# Fitting a helical minibinder to a DUF4189 protein

A strand glutamate, with a valine close by on either side, placed a negative charge in a largely nonpolar site on the target, a DUF4189 domain-containing protein from Stenotrophomonas.

Target sequence: MPTGKWETRWGALAQDADHQVGQNLAIGVAEVKKSKREARSLALSECQRMGGQKCKVILEYHNQCAALAGPVIGSVPLADVTTVAYRSPNEEDAKAESVRRCESEGKGRSCTVIYSACSMSEFKPFR

Starting minibinder, 63 residues: MSEEELREAAATFLSRQKEIKEKYRRKIEALGGGDRKKRAELEREMKREQLRAPIQYVNYISQ

Computed backbone of the complex, before any changes:
Amino acid sequence: MPTGKWETRWGALAQDADHQVGQNLAIGVAEVKKSKREARSLALSECQRMGGQKCKVILEYHNQCAALAGPVIGSVPLADVTTVAYRSPNEEDAKAESVRRCESEGKGRSCTVIYSACSMSEFKPFR
Amino acid sequence: MSEEELREAAATFLSRQKEIKEKYRRKIEALGGGDRKKRAELEREMKREQLRAPIQYVNYISQ
Repeated sequence: MPTGKWETRWGALAQDADHQVGQNLAIGVAEVKKSKREARSLALSECQRMGGQKCKVILEYHNQCAALAGPVIGSVPLADVTTVAYRSPNEEDAKAESVRRCESEGKGRSCTVIYSACSMSEFKPFR
Repeated sequence: MSEEELREAAATFLSRQKEIKEKYRRKIEALGGGDRKKRAELEREMKREQLRAPIQYVNYISQ
């Protein structure tokens, strides 16, 4: 009977803190990484690759899910400095709460999920 | 940005999202049914590509 252990998996989201209204929003993400440092580093480098000038990690999580929501016109995400990230053990809860919080920040504002993922622990069997 | 320009930007964005979804649908079909890990990796890759697709964001609060 094989034995093993559960290994932690990390995710992170990074976003350009200097994003200007009307510009493409630079966002970097990482999922299912073996360390917090690796997840943060990859998210930052991906954000920089999208042209972010002052990328910062806005959320890090492990053994759960995350979602990022932002405002829309119709079904199309808007460039806005105001995005909302939320983490939860359940991906649908992360999505719902990120949208709810995003919509509460602006009068008449509609938001949508622009990214979600899970980085759940993985069972690694022994040899 | 005019209303027409906003409409065209939205259509371009949605068309690009559909292209990315179709690209990954074909990759997942080509993978077959037996490799859940590779399927999950492809789905994560699709989401990252959709996030990185150029989007002409517009600030609707400009009047």

All structures and binding outcomes here were predictions, with no experimental measurements behind them.

In the starting model, the binder's first helix rested on target V76 and P77, while its second crossed the strands bearing target V29, E31 and Y115. Each candidate was made from the best design so far, called the reference, and compared with it. Residues belong to the binder unless assigned to the target.

## The second helix and its surroundings

The binding prediction for R48Q+R52K was a large loss. R48 had lain against target V29 and formed a salt bridge with target E31, while R52 had touched target M50. Glutamine removed the charge at 48, but the candidate could not be placed reliably, and neither replacement could be blamed alone.

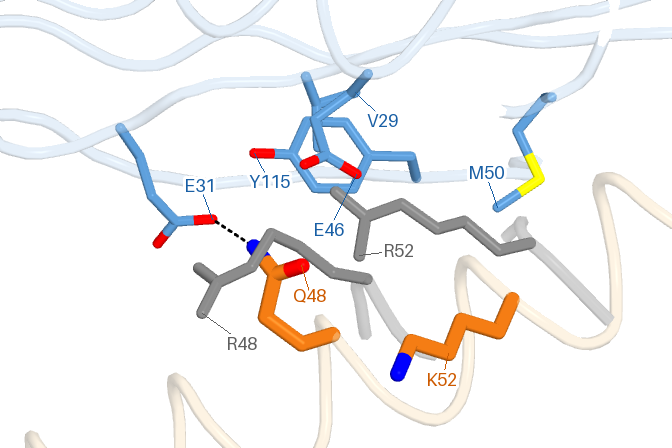
R48Q+R52K near target V29, E31 and M50, with old side chains gray, new ones orange and target residues blue. These views use one predicted model apiece and draw its polar contacts as dashes; the text counts only contacts that most of the models share.

L51A+Y60W was a predicted regression from the reference. L51 had sat among target I27, V29 and Y115, and Y60 against target I73. Alanine may have left the first patch uncovered, or tryptophan crowded the second; no dependable pose emerged to distinguish these possibilities.

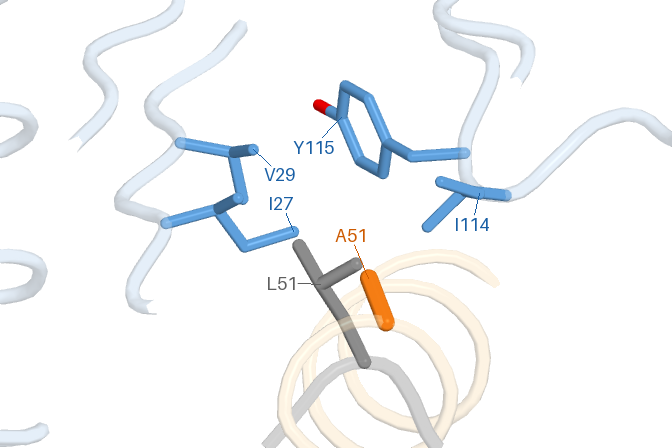
L51A beside target I27, V29, I114 and Y115.

The modelled interface for E19L+Y57H was likely equal to that of the reference. Position 19, on the first helix, had no lasting target contact in either form. Histidine gave up the tyrosine's packing on target L78 and A79, suggesting that it contributed little in this pose.

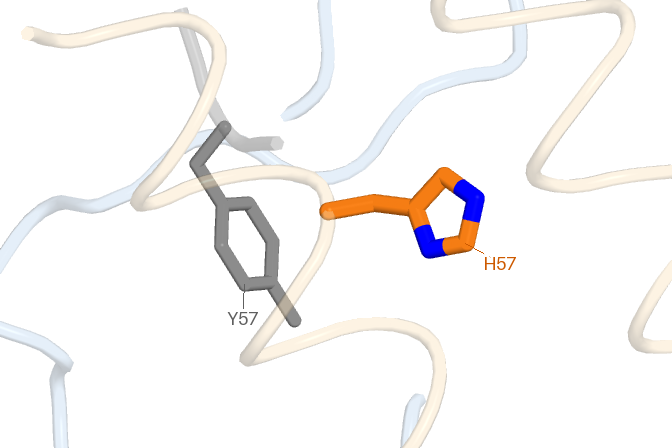
Y57H, with the old binder laid onto the new pose and no target residue near enough to draw.

L51I+R52F seemed to hurt predicted binding. Both positions had faced nonpolar target side chains, including V29 and M50, yet two nonpolar replacements left the binder's placement uncertain. Isoleucine branches next to the backbone and may have fitted less well than leucine, though phenylalanine's effect was not separated.

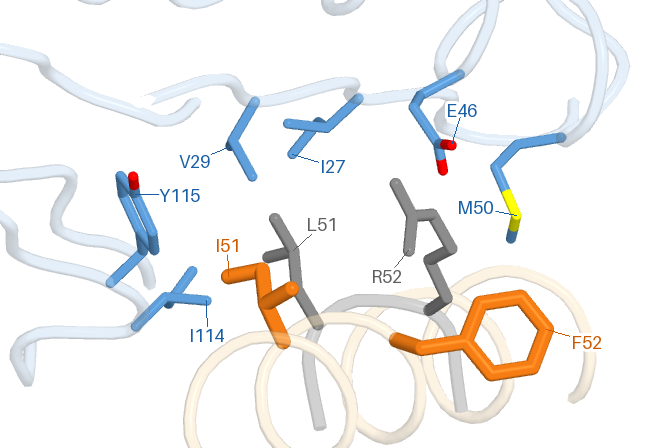
L51I+R52F near target I27, V29, M50 and Y115.

The binding prediction for E19L+A30R was essentially no change. Neither first-helix position engaged the target steadily, before or after. R52 came close to the like-charged target R49 without an evident net cost.

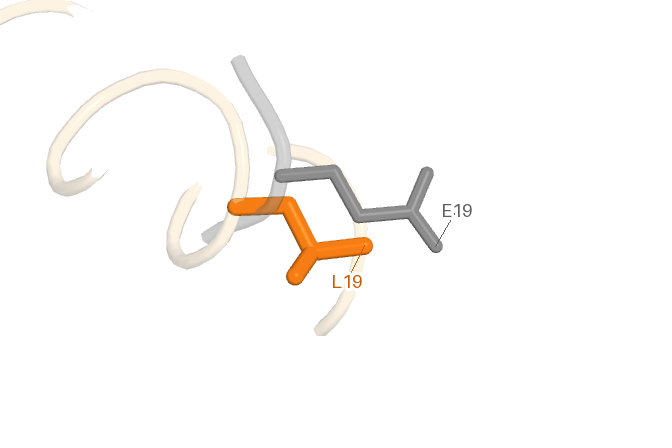
E19L, with no target residue close enough to show.

R52Q+V58R was computed to be level with the reference. Glutamine kept the contact with target M50. Where V58 had touched only target L78, arginine reached target P77, L78 and A79 and hydrogen-bonded to that leucine's backbone. The pose shifted and N59 met target N24, but the extra contacts brought no clear advantage.

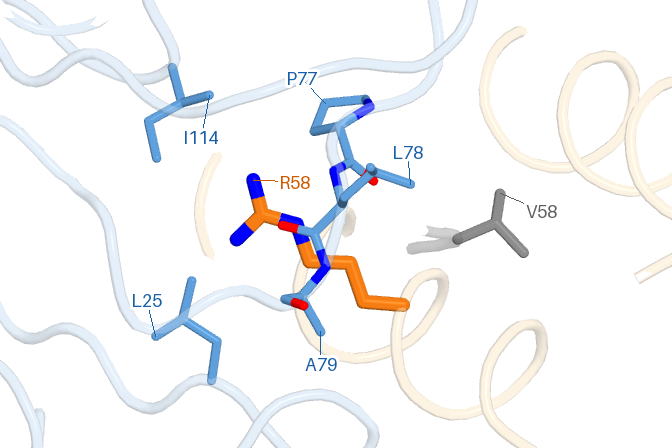
V58R near target P77, L78 and A79, with the old binder laid onto the new pose.

## Opposite the target's glutamates

The modelled interface for R44S+N59L was likely as good as the reference's. R44 had packed against target E31 and V32; serine kept the glutamate contact and added a hydrogen bond to it. Position 59 went from grazing target V21 to grazing target V81. As the binder moved, K47 and R48 lost their salt bridges to target E91 and E31, and R48 left target V29 for target E46. R48 and R52 also approached positive target residues. The contacts did not explain why so much was tolerated.

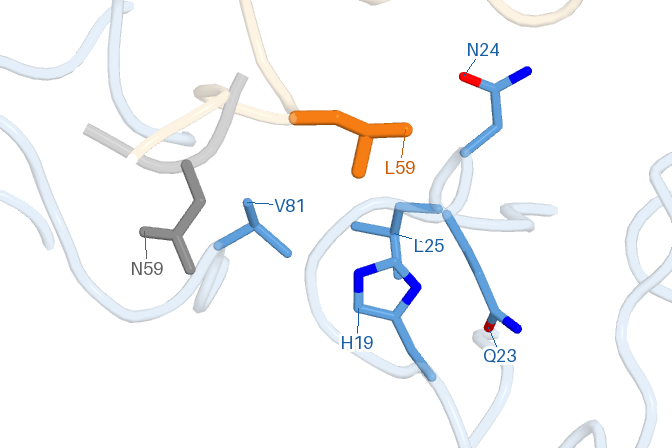
N59L near target N24, L25 and V81, with the old binder superposed on the new pose.

K47I+L51I seemed to hurt predicted binding severely. K47 had paired with target E91 and hydrogen-bonded to the backbone of target S116, neither of which an isoleucine side chain can do. No trustworthy pose was found, as with the earlier L51I candidate, so either replacement could have contributed.

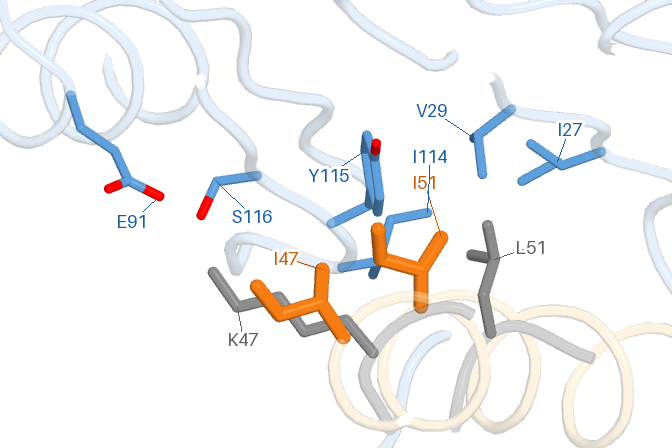
K47I+L51I laid onto the earlier pose, near target V29, E91, Y115 and S116.

The binding prediction for R44M+R48A was a large loss. Both arginines had contacted target E31, and without them the binder found no convincing position. Removing both positive charges beside that glutamate was a plausible cause.

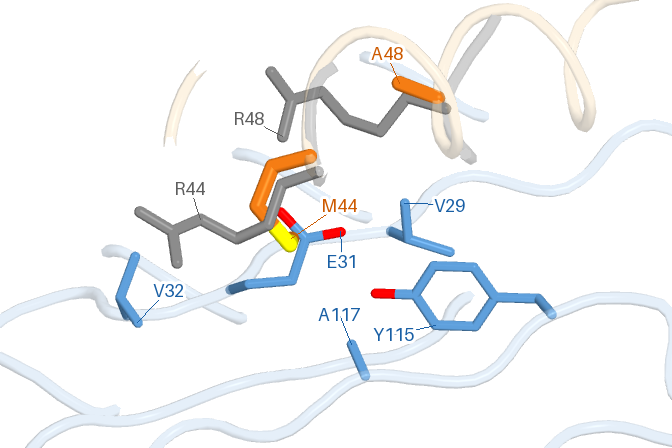
R44M+R48A laid onto the earlier pose, near target V29, E31 and V32.

## Around target M50 and the loops

E5K+R52Y was a large predicted improvement and became the reference. Position 5 had no steady target contact with either charge. In a shifted pose, Y52 retained the arginine's contact with target M50, added target G28 and hydrogen-bonded to the backbone of target V29. A neutral ring may have suited this surface near target R49 better than a positive side chain, although the replacements were not tested apart.

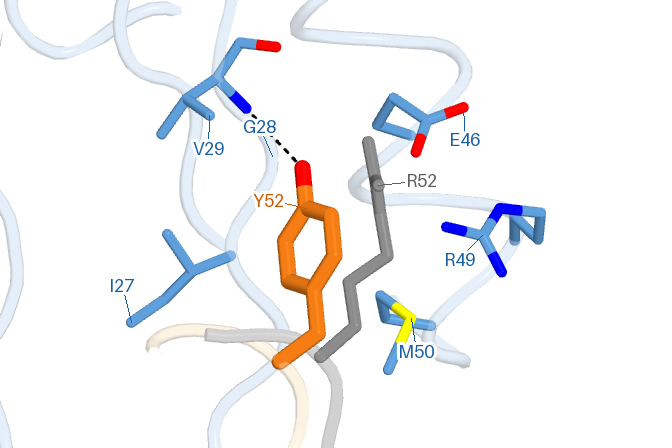
R52Y among target G28, V29, E46, R49 and M50.

The modelled interface for Q17M+P54Y was likely far better than that of the new reference, and both replacements were carried forward. Neither original residue had held a target contact, nor did M17, but Y54 packed against target L25, P77 and I114. The binder moved again, bringing A10 and L14 onto target V76 while giving up some contacts, including L6 with target I73. Tyrosine may have filled a nonpolar gap, and removing proline may have steadied the second helix; a contribution from M17 remained possible.

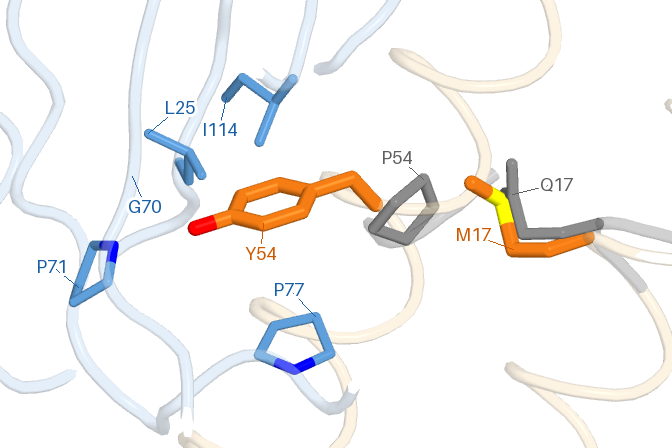
Q17M+P54Y, shown with target L25, G70, P71, P77 and I114.

F13Y+Y57I seemed to hurt predicted binding. Position 13 stayed against target P77, whereas position 57, which now spanned target V76 and P77, kept only the proline. New contacts from Y54 to target G70 and V58 to target V81 did not compensate. Reduced loop coverage or the added hydroxyl at 13 could have been responsible.

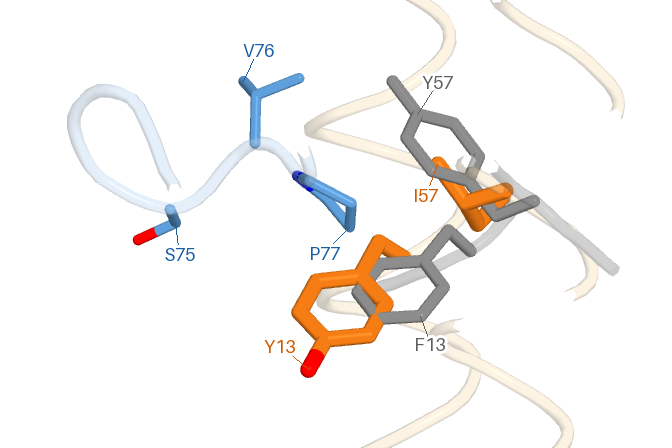
F13Y+Y57I beside target S75, V76 and P77.

## The first helix and the strand-facing surface

The binding prediction for K18E+E19L was no real change. These first-helix positions lacked steady target contacts before and after, which probably explained why their charges mattered little.

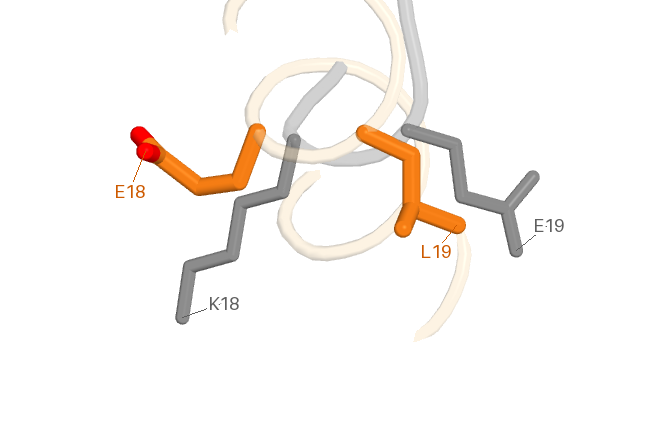
K18E+E19L, with no target residue within drawing distance.

K47S+R48K was computed to be about even with the reference. Serine lost the salt bridge to target E91 but still hydrogen-bonded to target S116, through that residue's backbone. K48 preserved the salt bridge to target E31 and lay against target V29, whose backbone the arginine had bonded to. Elsewhere, L51 gained target I27 and Y52 lost a hydrogen bond it had acquired to target E46. Beside the losses involving R48Q and R48A, this suggested that positive charge at 48 mattered more than arginine itself.

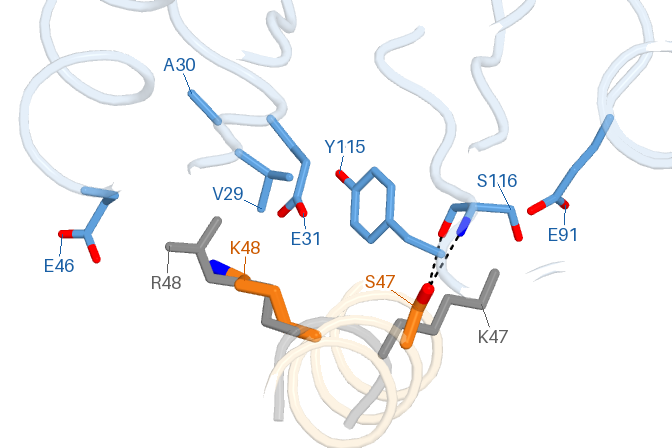
K47S+R48K near target V29, E31, E91 and S116.

The modelled interface for L51M+V58I was likely worse than the reference's. Methionine touched target V29, I114 and Y115 just as leucine had, and I58 kept target L25 while adding target P77. These contacts did not account for the decline, though a subtler mismatch in shape was possible.

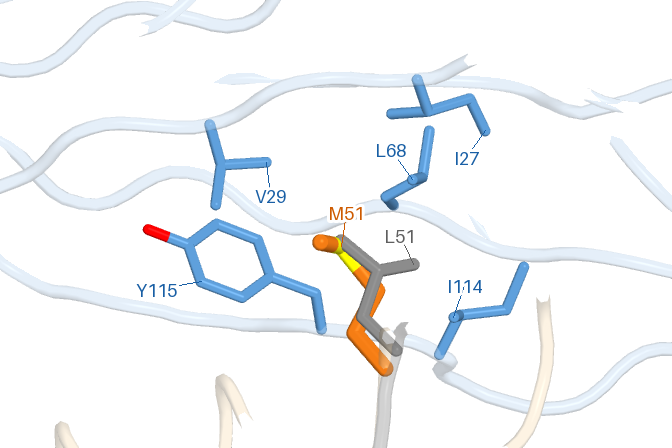
L51M among target I27, V29, L68, I114 and Y115.

R44K+Y52L seemed not to matter for predicted binding. Lysine kept target E31 but let go of target V32. Leucine stayed on target M50 without tyrosine's hydrogen bond to target E46, while L51 gained target I27 and K47 bonded to the backbone of target S116. Nonpolar packing at 52 therefore appeared sufficient in this setting.

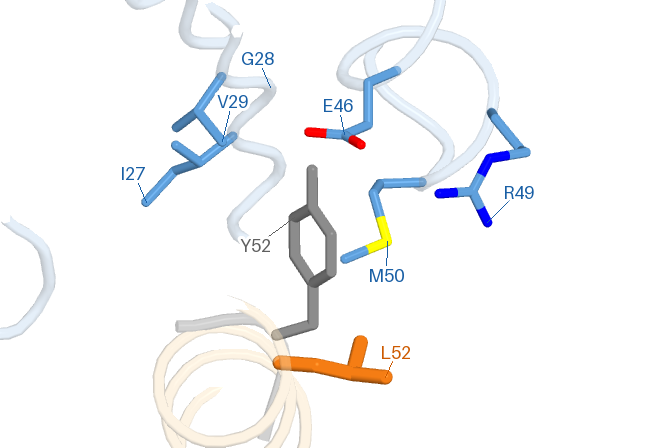
Y52L near target V29, E46, R49 and M50.

## The whole interface

The best design carried E5K+Q17M+R52Y+P54Y and was predicted to bind far better than the start, with a confidently modelled interface.

Final sequence: MSEEKLREAAATFLSRMKEIKEKYRRKIEALGGGDRKKRAELEREMKREQLYAYIQYVNYISQ

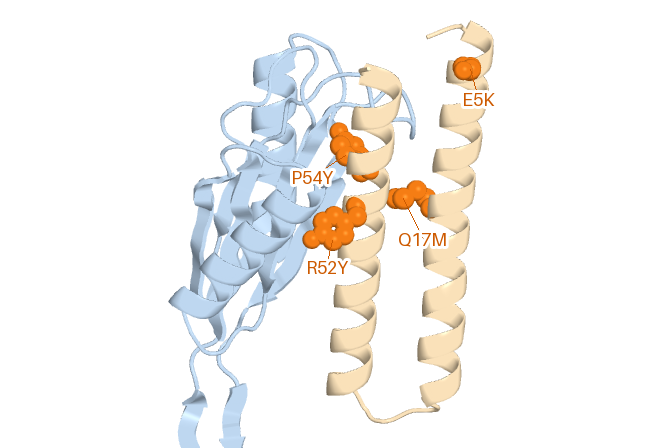
The final complex, with the target pale blue, the binder pale orange and side chains that differ from the start as orange spheres.

The predictions favored a nonpolar core on the second helix: leucine at 51 against target V29, I114 and Y115, tyrosine or leucine at 52 on target M50, and tyrosine rather than proline at 54 against target L25, P77 and I114. I55 and V58 extended this surface, while A10, F13, L14 and Y57 covered the target's S75–P77 loop. At the polar edge, they favored arginine or lysine at 48 near target E31, and accepted either a basic residue or serine at 44 and 47.

The changes to avoid, each inferred from paired replacements, were neutralizing 48, placing isoleucine at 47, exchanging L51 even for another nonpolar residue, and combining F13Y with Y57I.